# A nanobody interface with FlgN from Gaiella occulta

The target is the FlgN protein of Gaiella occulta, or possibly one domain of it: MGQDVSAAALAGHLASQVELQRKLLSLAHAEEEALRRGDLRALRTITAEQEGAVLDGARLERARADEALRLCEQLGLGPDASAAELAAALPGDEGDGLEQAAAELRALVAELLDLNRRNRSLIEQELGTIDHLVRGVILGQASRTDDARALPPAPPRLVDREA

The starting binder is a nanobody: QVQLVESGGGLVQAGGSLRLSCAASGFILGDGVLRWYRQAPGKEREWVAAILASGDRGYYADSVKGRFTISRDNAKNTVYLQMNSLKPEDTAVYYCNVSQTDPLYRFHKYWGQGTQVTVSA

The two are predicted to dock like this:
Amino acid sequence: MGQDVSAAALAGHLASQVELQRKLLSLAHAEEEALRRGDLRALRTITAEQEGAVLDGARLERARADEALRLCEQLGLGPDASAAELAAALPGDEGDGLEQAAAELRALVAELLDLNRRNRSLIEQELGTIDHLVRGVILGQASRTDDARALPPAPPRLVDREA
Amino acid sequence: QVQLVESGGGLVQAGGSLRLSCAASGFILGDGVLRWYRQAPGKEREWVAAILASGDRGYYADSVKGRFTISRDNAKNTVYLQMNSLKPEDTAVYYCNVSQTDPLYRFHKYWGQGTQVTVSA
């Protein structure tokens, strides 16, 4: 009874993490599309949603960690036991939900990391392009004027700001 | 493609011992969980023991603690169940089960076809 409730509770927290990662993956796909079309307003909205999801993730991780620690103590395992270790220590198939949720979470995180790496590369390309354009304008203006007190405007941030 | 084949079952007198083997073919590595189940006639399948593919600690149902030992030999891709002090109540078809995540992060469960253990009074 108590072990069944604890394992089910942990599986529930992992399922919530899976849904959060699905949301983050959806936001990362929307981010990629917005970067490709230069839609800075969409990027601002997406970034705000991503920040909210990060805060939700911290709450979900605390709940998961608390329940996992409780289950580890009940099963006589170290506090860092993996989902597979917890599943092995549980009777019968009581750990199947944990194993399945952990596997799904790993797959989503791997996909998200790949997509975030690609999006970071797109942002870095945009920042490099803007930096070259700003330097060209500044150097051209400075070359045509003898007044060194003319100050250029601060360069814009590439994608996280409304233009 | 992963296939599990149990062996080592048979007829034994109460108080005797048997060693069951579960040989895997296809390929099983990583963070899998290997389990033994049993099913007596007219009863539901019952979990008996578990071990991580990557670990040495066995976990047991209360009904078999102290009498059964689960172990593994990863070089042979085989899981064992040493059954000592057997009782007529241990009579059942014994099944091997593996659950694991493949390198593409897909979760799989595999079952063997079972081996009969009969313990006579």

The site spans helices and loops between target Leu75 and Ala110. Target alanines 84, 88, 103 and 107 offer small nonpolar surfaces, the loop at Gly92 exposes backbone, and Glu85, Asp96 and Glu99 supply negative charge. Residues are numbered sequentially along each chain, not by an antibody scheme.

All structures and changes in binding described here are computed predictions, not measurements. Each mutant of the binder is built on, and compared with, the best design so far, called the template.

## Contacts across the three CDRs

The first mutant combines Asp31Tyr, Val33Leu, Thr101Ser and Lys109Arg. In the template, Asp31 and Lys109 form salt bridges with target Arg106 and Asp96 respectively, Val33 lies against target Ala84 and Ala88, and Thr101 meets target Ala103. The modelled interaction gets weaker. No reliable pose emerges, and the cost cannot be assigned to any one mutation.

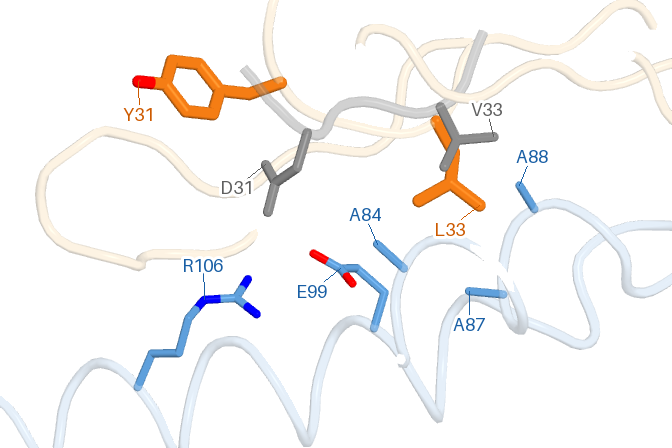
Val33Leu and Asp31Tyr near target Ala84, Ala88 and Arg106, with old side chains gray, new ones orange and target residues blue. These views use one predicted model apiece and draw its polar contacts as dashes; the discussion ignores those that don't recur across predictions.

Leu52Ile, Arg57Leu, Tyr59Glu and Ser99Thr come together. Leu52 covers target Ala84, Glu85 and Ala88, and Tyr59 covers target Leu77, Ala88 and Ala89. Arg57 hydrogen-bonds to the target backbone at Gly76, and Ser99 to target Glu99. This mutant ranks far worse and cannot be placed with confidence. A carboxylate facing the nonpolar patch beneath Tyr59 is one plausible cause.

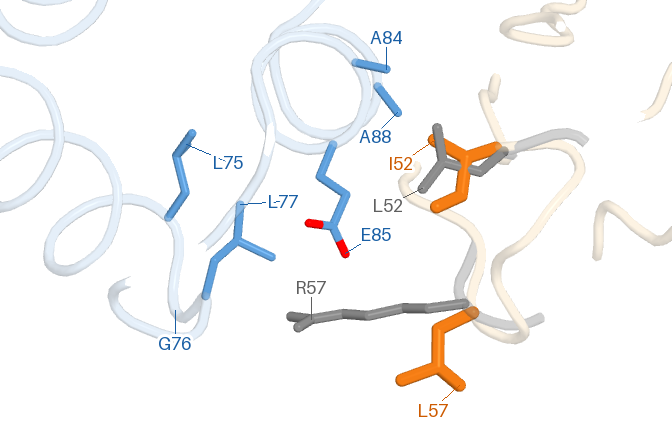
Leu52Ile and Arg57Leu, overlaid on the template's pose, near target Gly76, Ala84, Glu85 and Ala88.

Tyr105Arg replaces a CDR3 ring that rests on target Arg106 and Ala107. It is expected to hurt badly. The pose is uncertain, but the mutation probably trades aromatic packing for repulsion between two arginines.

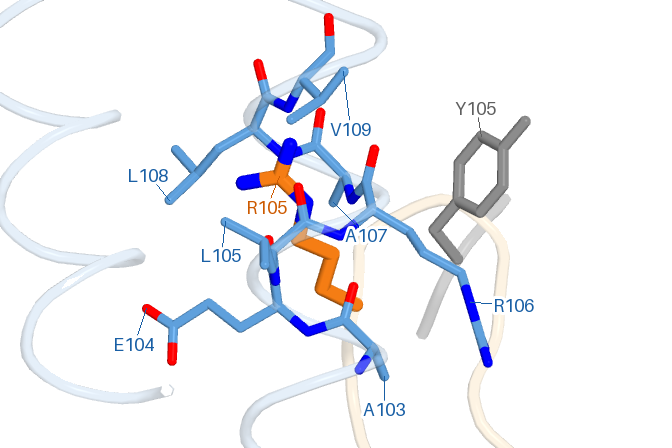
Tyr105Arg, overlaid on the template's pose, beside target Ala103, Arg106 and Ala107.

Leu52Lys puts a charge on the CDR2 side chain that covers target Ala84, Glu85 and Ala88. The ranking is essentially unchanged, and the template stays. Lysine keeps the first two contacts but not the third, while binder Asp31 loses its salt bridge. Its hydrocarbon stem may stand in for leucine, with the charge tolerated beside a glutamate.

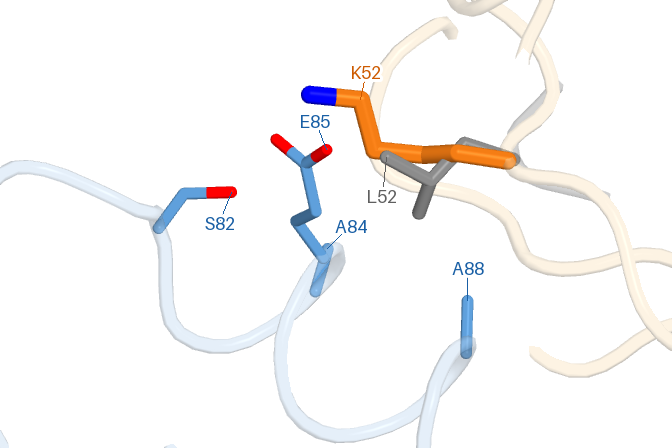
Leu52Lys beside target Ser82, Ala84, Glu85 and Ala88.

Phe107Leu removes a CDR3 ring lying against target Glu99 and Gln100. The mutant ranks worse. Its contacts cannot be modelled reliably, though a flat ring may cover these long side chains better than a branched leucine does.

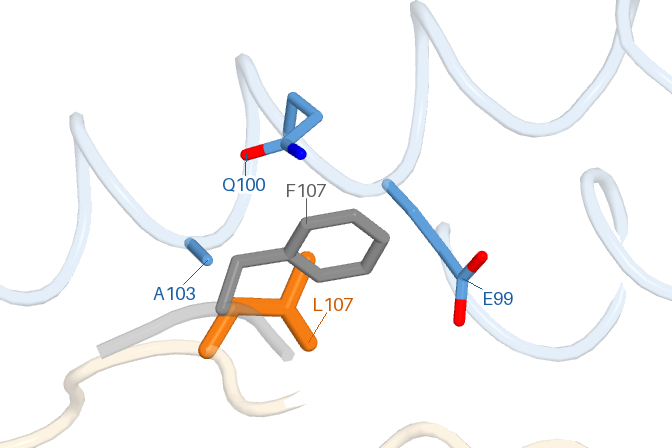
Phe107Leu beside target Glu99, Gln100 and Ala103.

## The CDR1 margin and the binding face

Leu29Ser changes a CDR1 residue with no persistent target contact. The modelled interaction gets much stronger, and this mutant becomes the template. Ser29 also stays clear of the target, while binder Asp31 loses its bridge to target Arg106 and binder Leu52 leaves target Ala88. These contacts do not explain the gain, which may arise from a change in the loop's preferred shape.

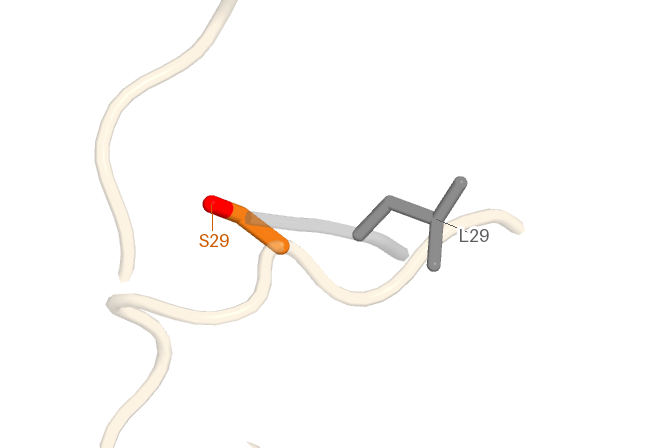
Leu29Ser, with no target residue near enough to be drawn.

Tyr105Val shortens the side chain spanning target Arg106 and Ala107. The mutation is expected to hurt. Valine reaches only the alanine, which suggests that the ring's breadth matters. The milder penalty than with arginine would fit the absence of a repelling charge, although the templates differ.

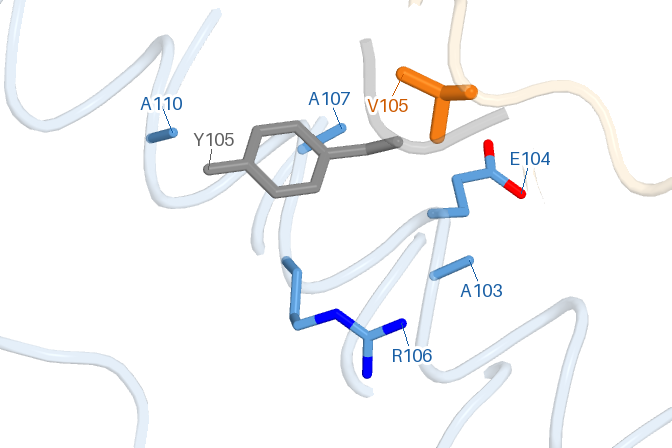
Tyr105Val beside target Ala103, Arg106, Ala107 and Ala110.

The next mutant carries Asp31Thr, Arg35Tyr, Ala50Gly and Leu52Pro. Asp31 now only grazes target Ala84 and Glu99, whereas Arg35 bonds to the backbone of target Ala87 and Gly92 and pairs with target Asp96. Ala50 sits on target Ala88, and Leu52 on target Ala84 and Glu85. The combination ranks far worse, without a dependable pose. Losing arginine's polar contacts could be responsible, as could distortion of CDR2 by glycine and proline.

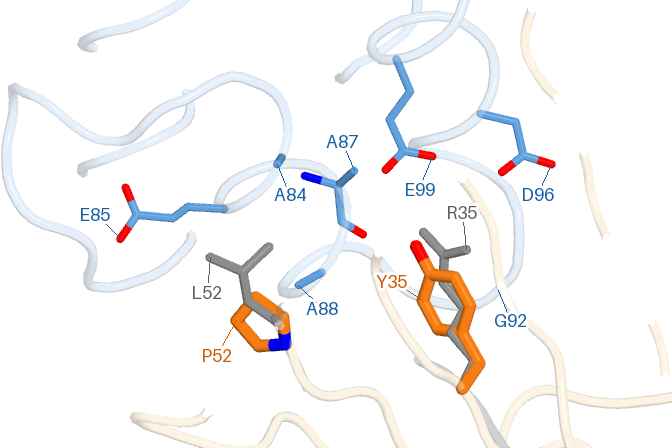
Arg35Tyr and Leu52Pro, overlaid on the template's pose, near target Ala84, Glu85, Ala87, Gly92 and Asp96.

Asp31Glu, Val33Phe, Leu104Asn and Phe107Arg alter CDR1 and CDR3 together. Asp31 brushes target Ala84 and Glu99, and Leu104 brushes target Ala107. Val33 contacts target Ala88, while Phe107 spans target Asp96, Glu99 and Gln100. The modelled interaction weakens.

New contacts nevertheless form: Glu31 meets target Glu99, Phe33 spreads over target Ala87, Ala88, Gly95, Asp96 and Glu99, and Arg107 makes a salt bridge with target Asp96. Asn104 has no lasting partner. Elsewhere in the binder, Arg35 loses its bond to target Ala87, Ala50 leaves target Ala88, and Ser99 switches from target Glu99 to Asp96. The new side chains may shift the binder into a poorer fit, for which extra contacts do not compensate.

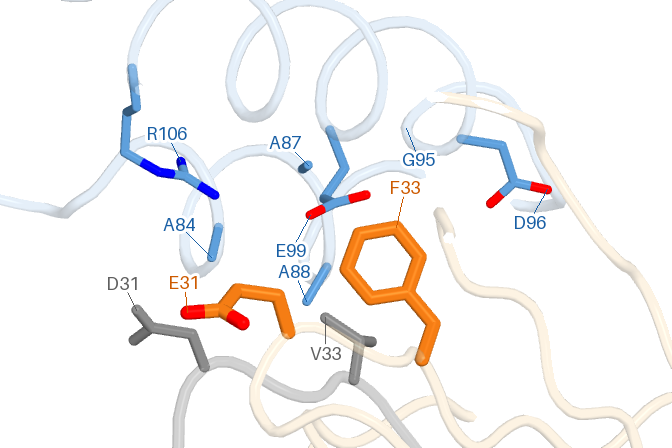
Val33Phe and Asp31Glu near target Ala87, Ala88, Gly95, Asp96 and Glu99.

## Facing target Ala84, Ala88 and Ala103

Leu52His revisits the position over target Ala84 and Glu85. The mutant ranks better and becomes the template. Histidine keeps both contacts, and binder Asp31 gains a hydrogen bond to target Ser82, although binder Arg35 loses its links to target Ala87 and Asp96. A compact polar ring may suit this partly charged surface better than nonpolar leucine or flexible lysine.

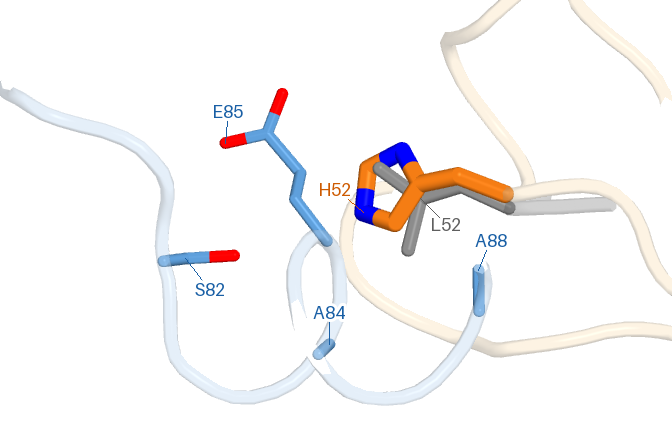
Leu52His beside target Ser82, Ala84, Glu85 and Ala88.

Gly30Ser, Gly32Ala, Thr101Val and Leu104Ala change loosely engaged positions: Thr101 skims target Ala103, and the others have no consistent contact. Together they are expected to help, and all four pass into the template. Val101 now settles against target Ala103, while binder Arg35 loses its salt bridge with target Glu99. A better nonpolar match and a less flexible CDR1 are both plausible, but neither is tested alone.

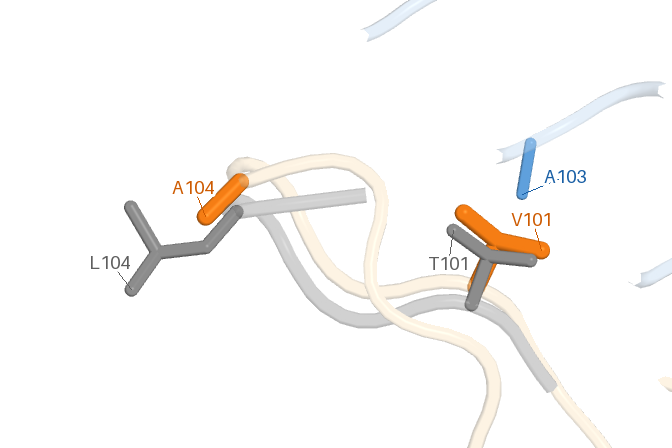
Thr101Val and Leu104Ala with target Ala103.

Val33Pro, Arg57Val, Tyr59Arg and Phe107Tyr follow. Val33 contacts target Ala84 and Ala88, Arg57 now bonds to the backbone of target Leu75, Tyr59 covers target Ala88 and Ala89, and Phe107 lies across target Asp96, Glu99 and Gln100. The modelled interaction gets far weaker, and no trustworthy pose remains. Disturbed packing around target Ala88 may contribute, though the individual effects cannot be separated.

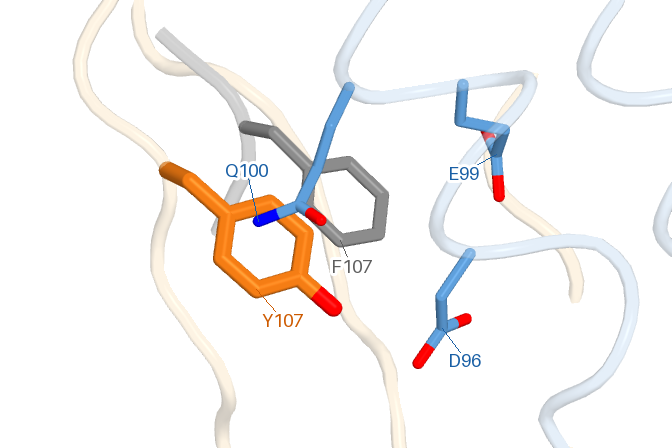
Phe107Tyr, overlaid on the template's pose, beside target Asp96, Glu99 and Gln100.

Tyr59Leu changes only the ring over target Ala88 and Ala89. It ranks far worse, with no clear binding geometry. Hydrophobicity alone therefore seems insufficient, perhaps because the low surface formed by two alanines is best covered by a broad aromatic face.

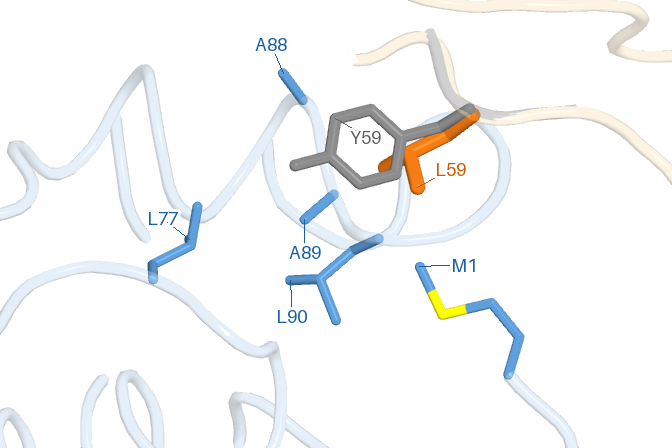
Tyr59Leu, overlaid on the template's pose, near target Leu77, Ala88, Ala89 and Leu90.

## Around target Glu99 and Ser82

Ser99His enlarges a CDR3 residue that now touches target Glu99 only lightly. The mutation is expected to hurt considerably. Histidine both presses against that glutamate and hydrogen-bonds to it, and binder Asp31 and Arg35 regain salt bridges with target Arg106 and Glu99 respectively. However, Asp31 loses target Ser82, and binder Phe107 loses target Asp96. The larger residue may make its contacts at the expense of its neighbours' fit.

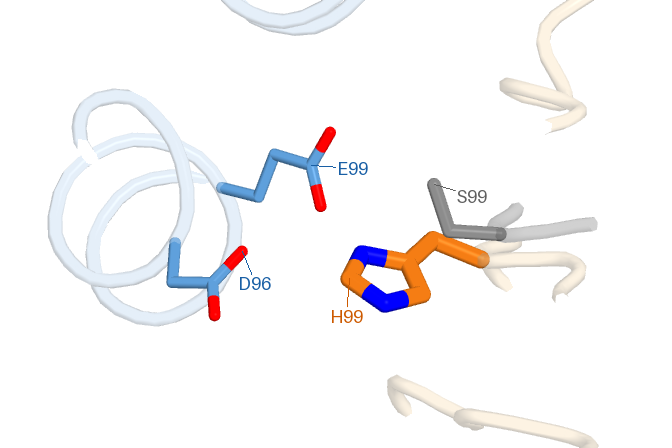
Ser99His beside target Asp96 and Glu99.

Asp31Pro replaces the CDR1 residue hydrogen-bonded to target Ser82. The modelled interaction gets weaker. Proline merely grazes target Ala84, while binder Arg57 gains a bond to the backbone of target Gly76. The lost serine bond, or proline's constraint on the loop, probably outweighs that addition.

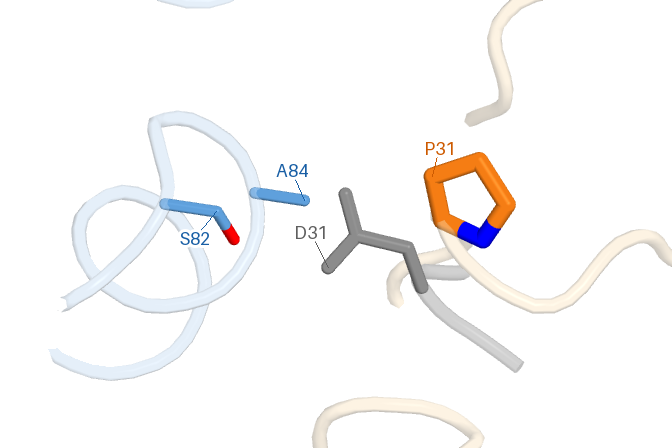
Asp31Pro beside target Ser82 and Ala84.

Ser99Trp places an indole where serine just reaches target Glu99. This mutant ranks far worse and cannot be positioned reliably. Together with the histidine result, it suggests that there is little room here.

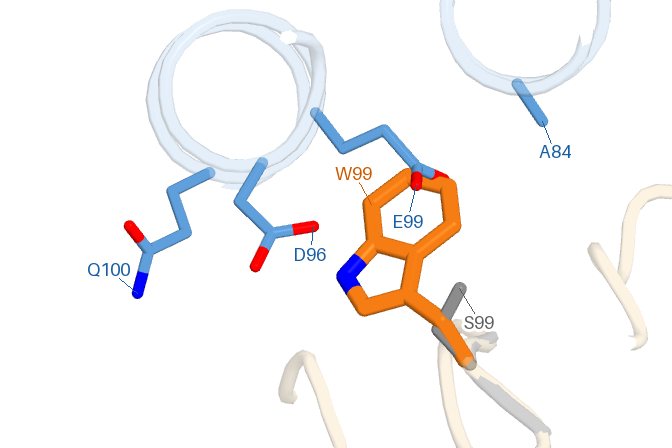
Ser99Trp, overlaid on the template's pose, near target Ala84, Asp96, Glu99 and Gln100.

Arg35Ser, Ile51Val, Ser99Asp and Tyr105Pro are made together. Arg35 bonds to the backbone of target Gly92, Ile51 and Ser99 lightly touch target Ala88 and Glu99 respectively, and Tyr105 rests on target Arg106 and Ala107. The modelled interaction becomes much weaker, and the pose is unresolved. Likely contributors are the missing ring and a more negative binder surface opposite the target's acidic residues.

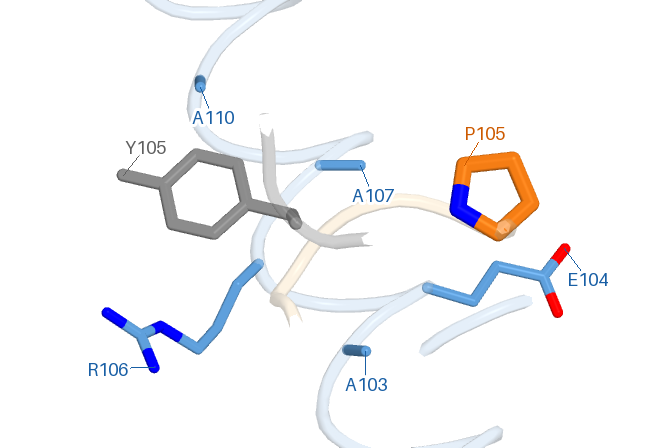
Tyr105Pro, overlaid on the template's pose, beside target Ala103, Arg106, Ala107 and Ala110.

## The interface as a whole

The best design carries Leu29Ser, Gly30Ser, Gly32Ala, Leu52His, Thr101Val and Leu104Ala. It ranks far better than the starting nanobody, and its interface is predicted with confidence.

Its sequence is: QVQLVESGGGLVQAGGSLRLSCAASGFISSDAVLRWYRQAPGKEREWVAAIHASGDRGYYADSVKGRFTISRDNAKNTVYLQMNSLKPEDTAVYYCNVSQVDPAYRFHKYWGQGTQVTVSA

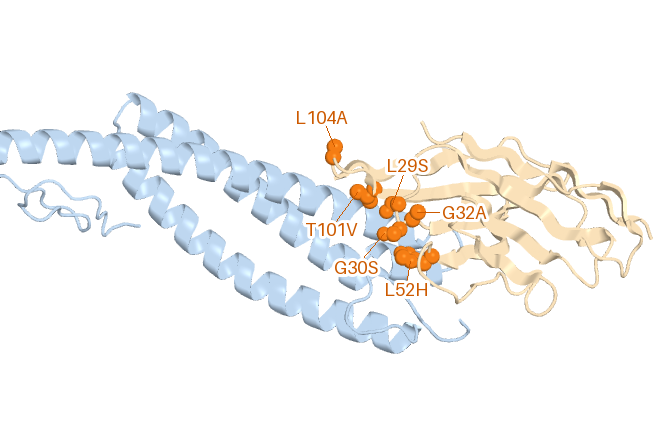
The whole final complex, with the target pale blue, the binder pale orange and side chains that differ from the start as orange spheres.

The predictions favor aromatic rings at three binder positions: Tyr59 over target Ala88 and Ala89, Tyr105 over target Arg106 and Ala107, and Phe107 across target Asp96, Glu99 and Gln100. A single aliphatic replacement at any of them weakens predicted binding. Small nonpolar side chains at binder positions 33, 50 and 101 complete the packing on the target's alanines, and histidine is the preferred residue of those tried at position 52.

Polar and framework contacts accompany this packing, though most are not tested individually. Binder Asp31 bonds to target Ser82, and binder Arg35 and Arg57 bond to target backbone. Binder Trp47 covers target Pro91 and Gly92, binder Tyr37 bonds to target Asp93, and binder Lys109 pairs with target Asp93 and Asp96.

The predictions argue against bulk at binder position 99, proline at 31 and arginine at 105, and added salt bridges do not guarantee a better rank. They favor keeping the aromatic contacts while adjusting the surrounding loops, including serine at position 29, where a large predicted gain arises without steady contact with the target.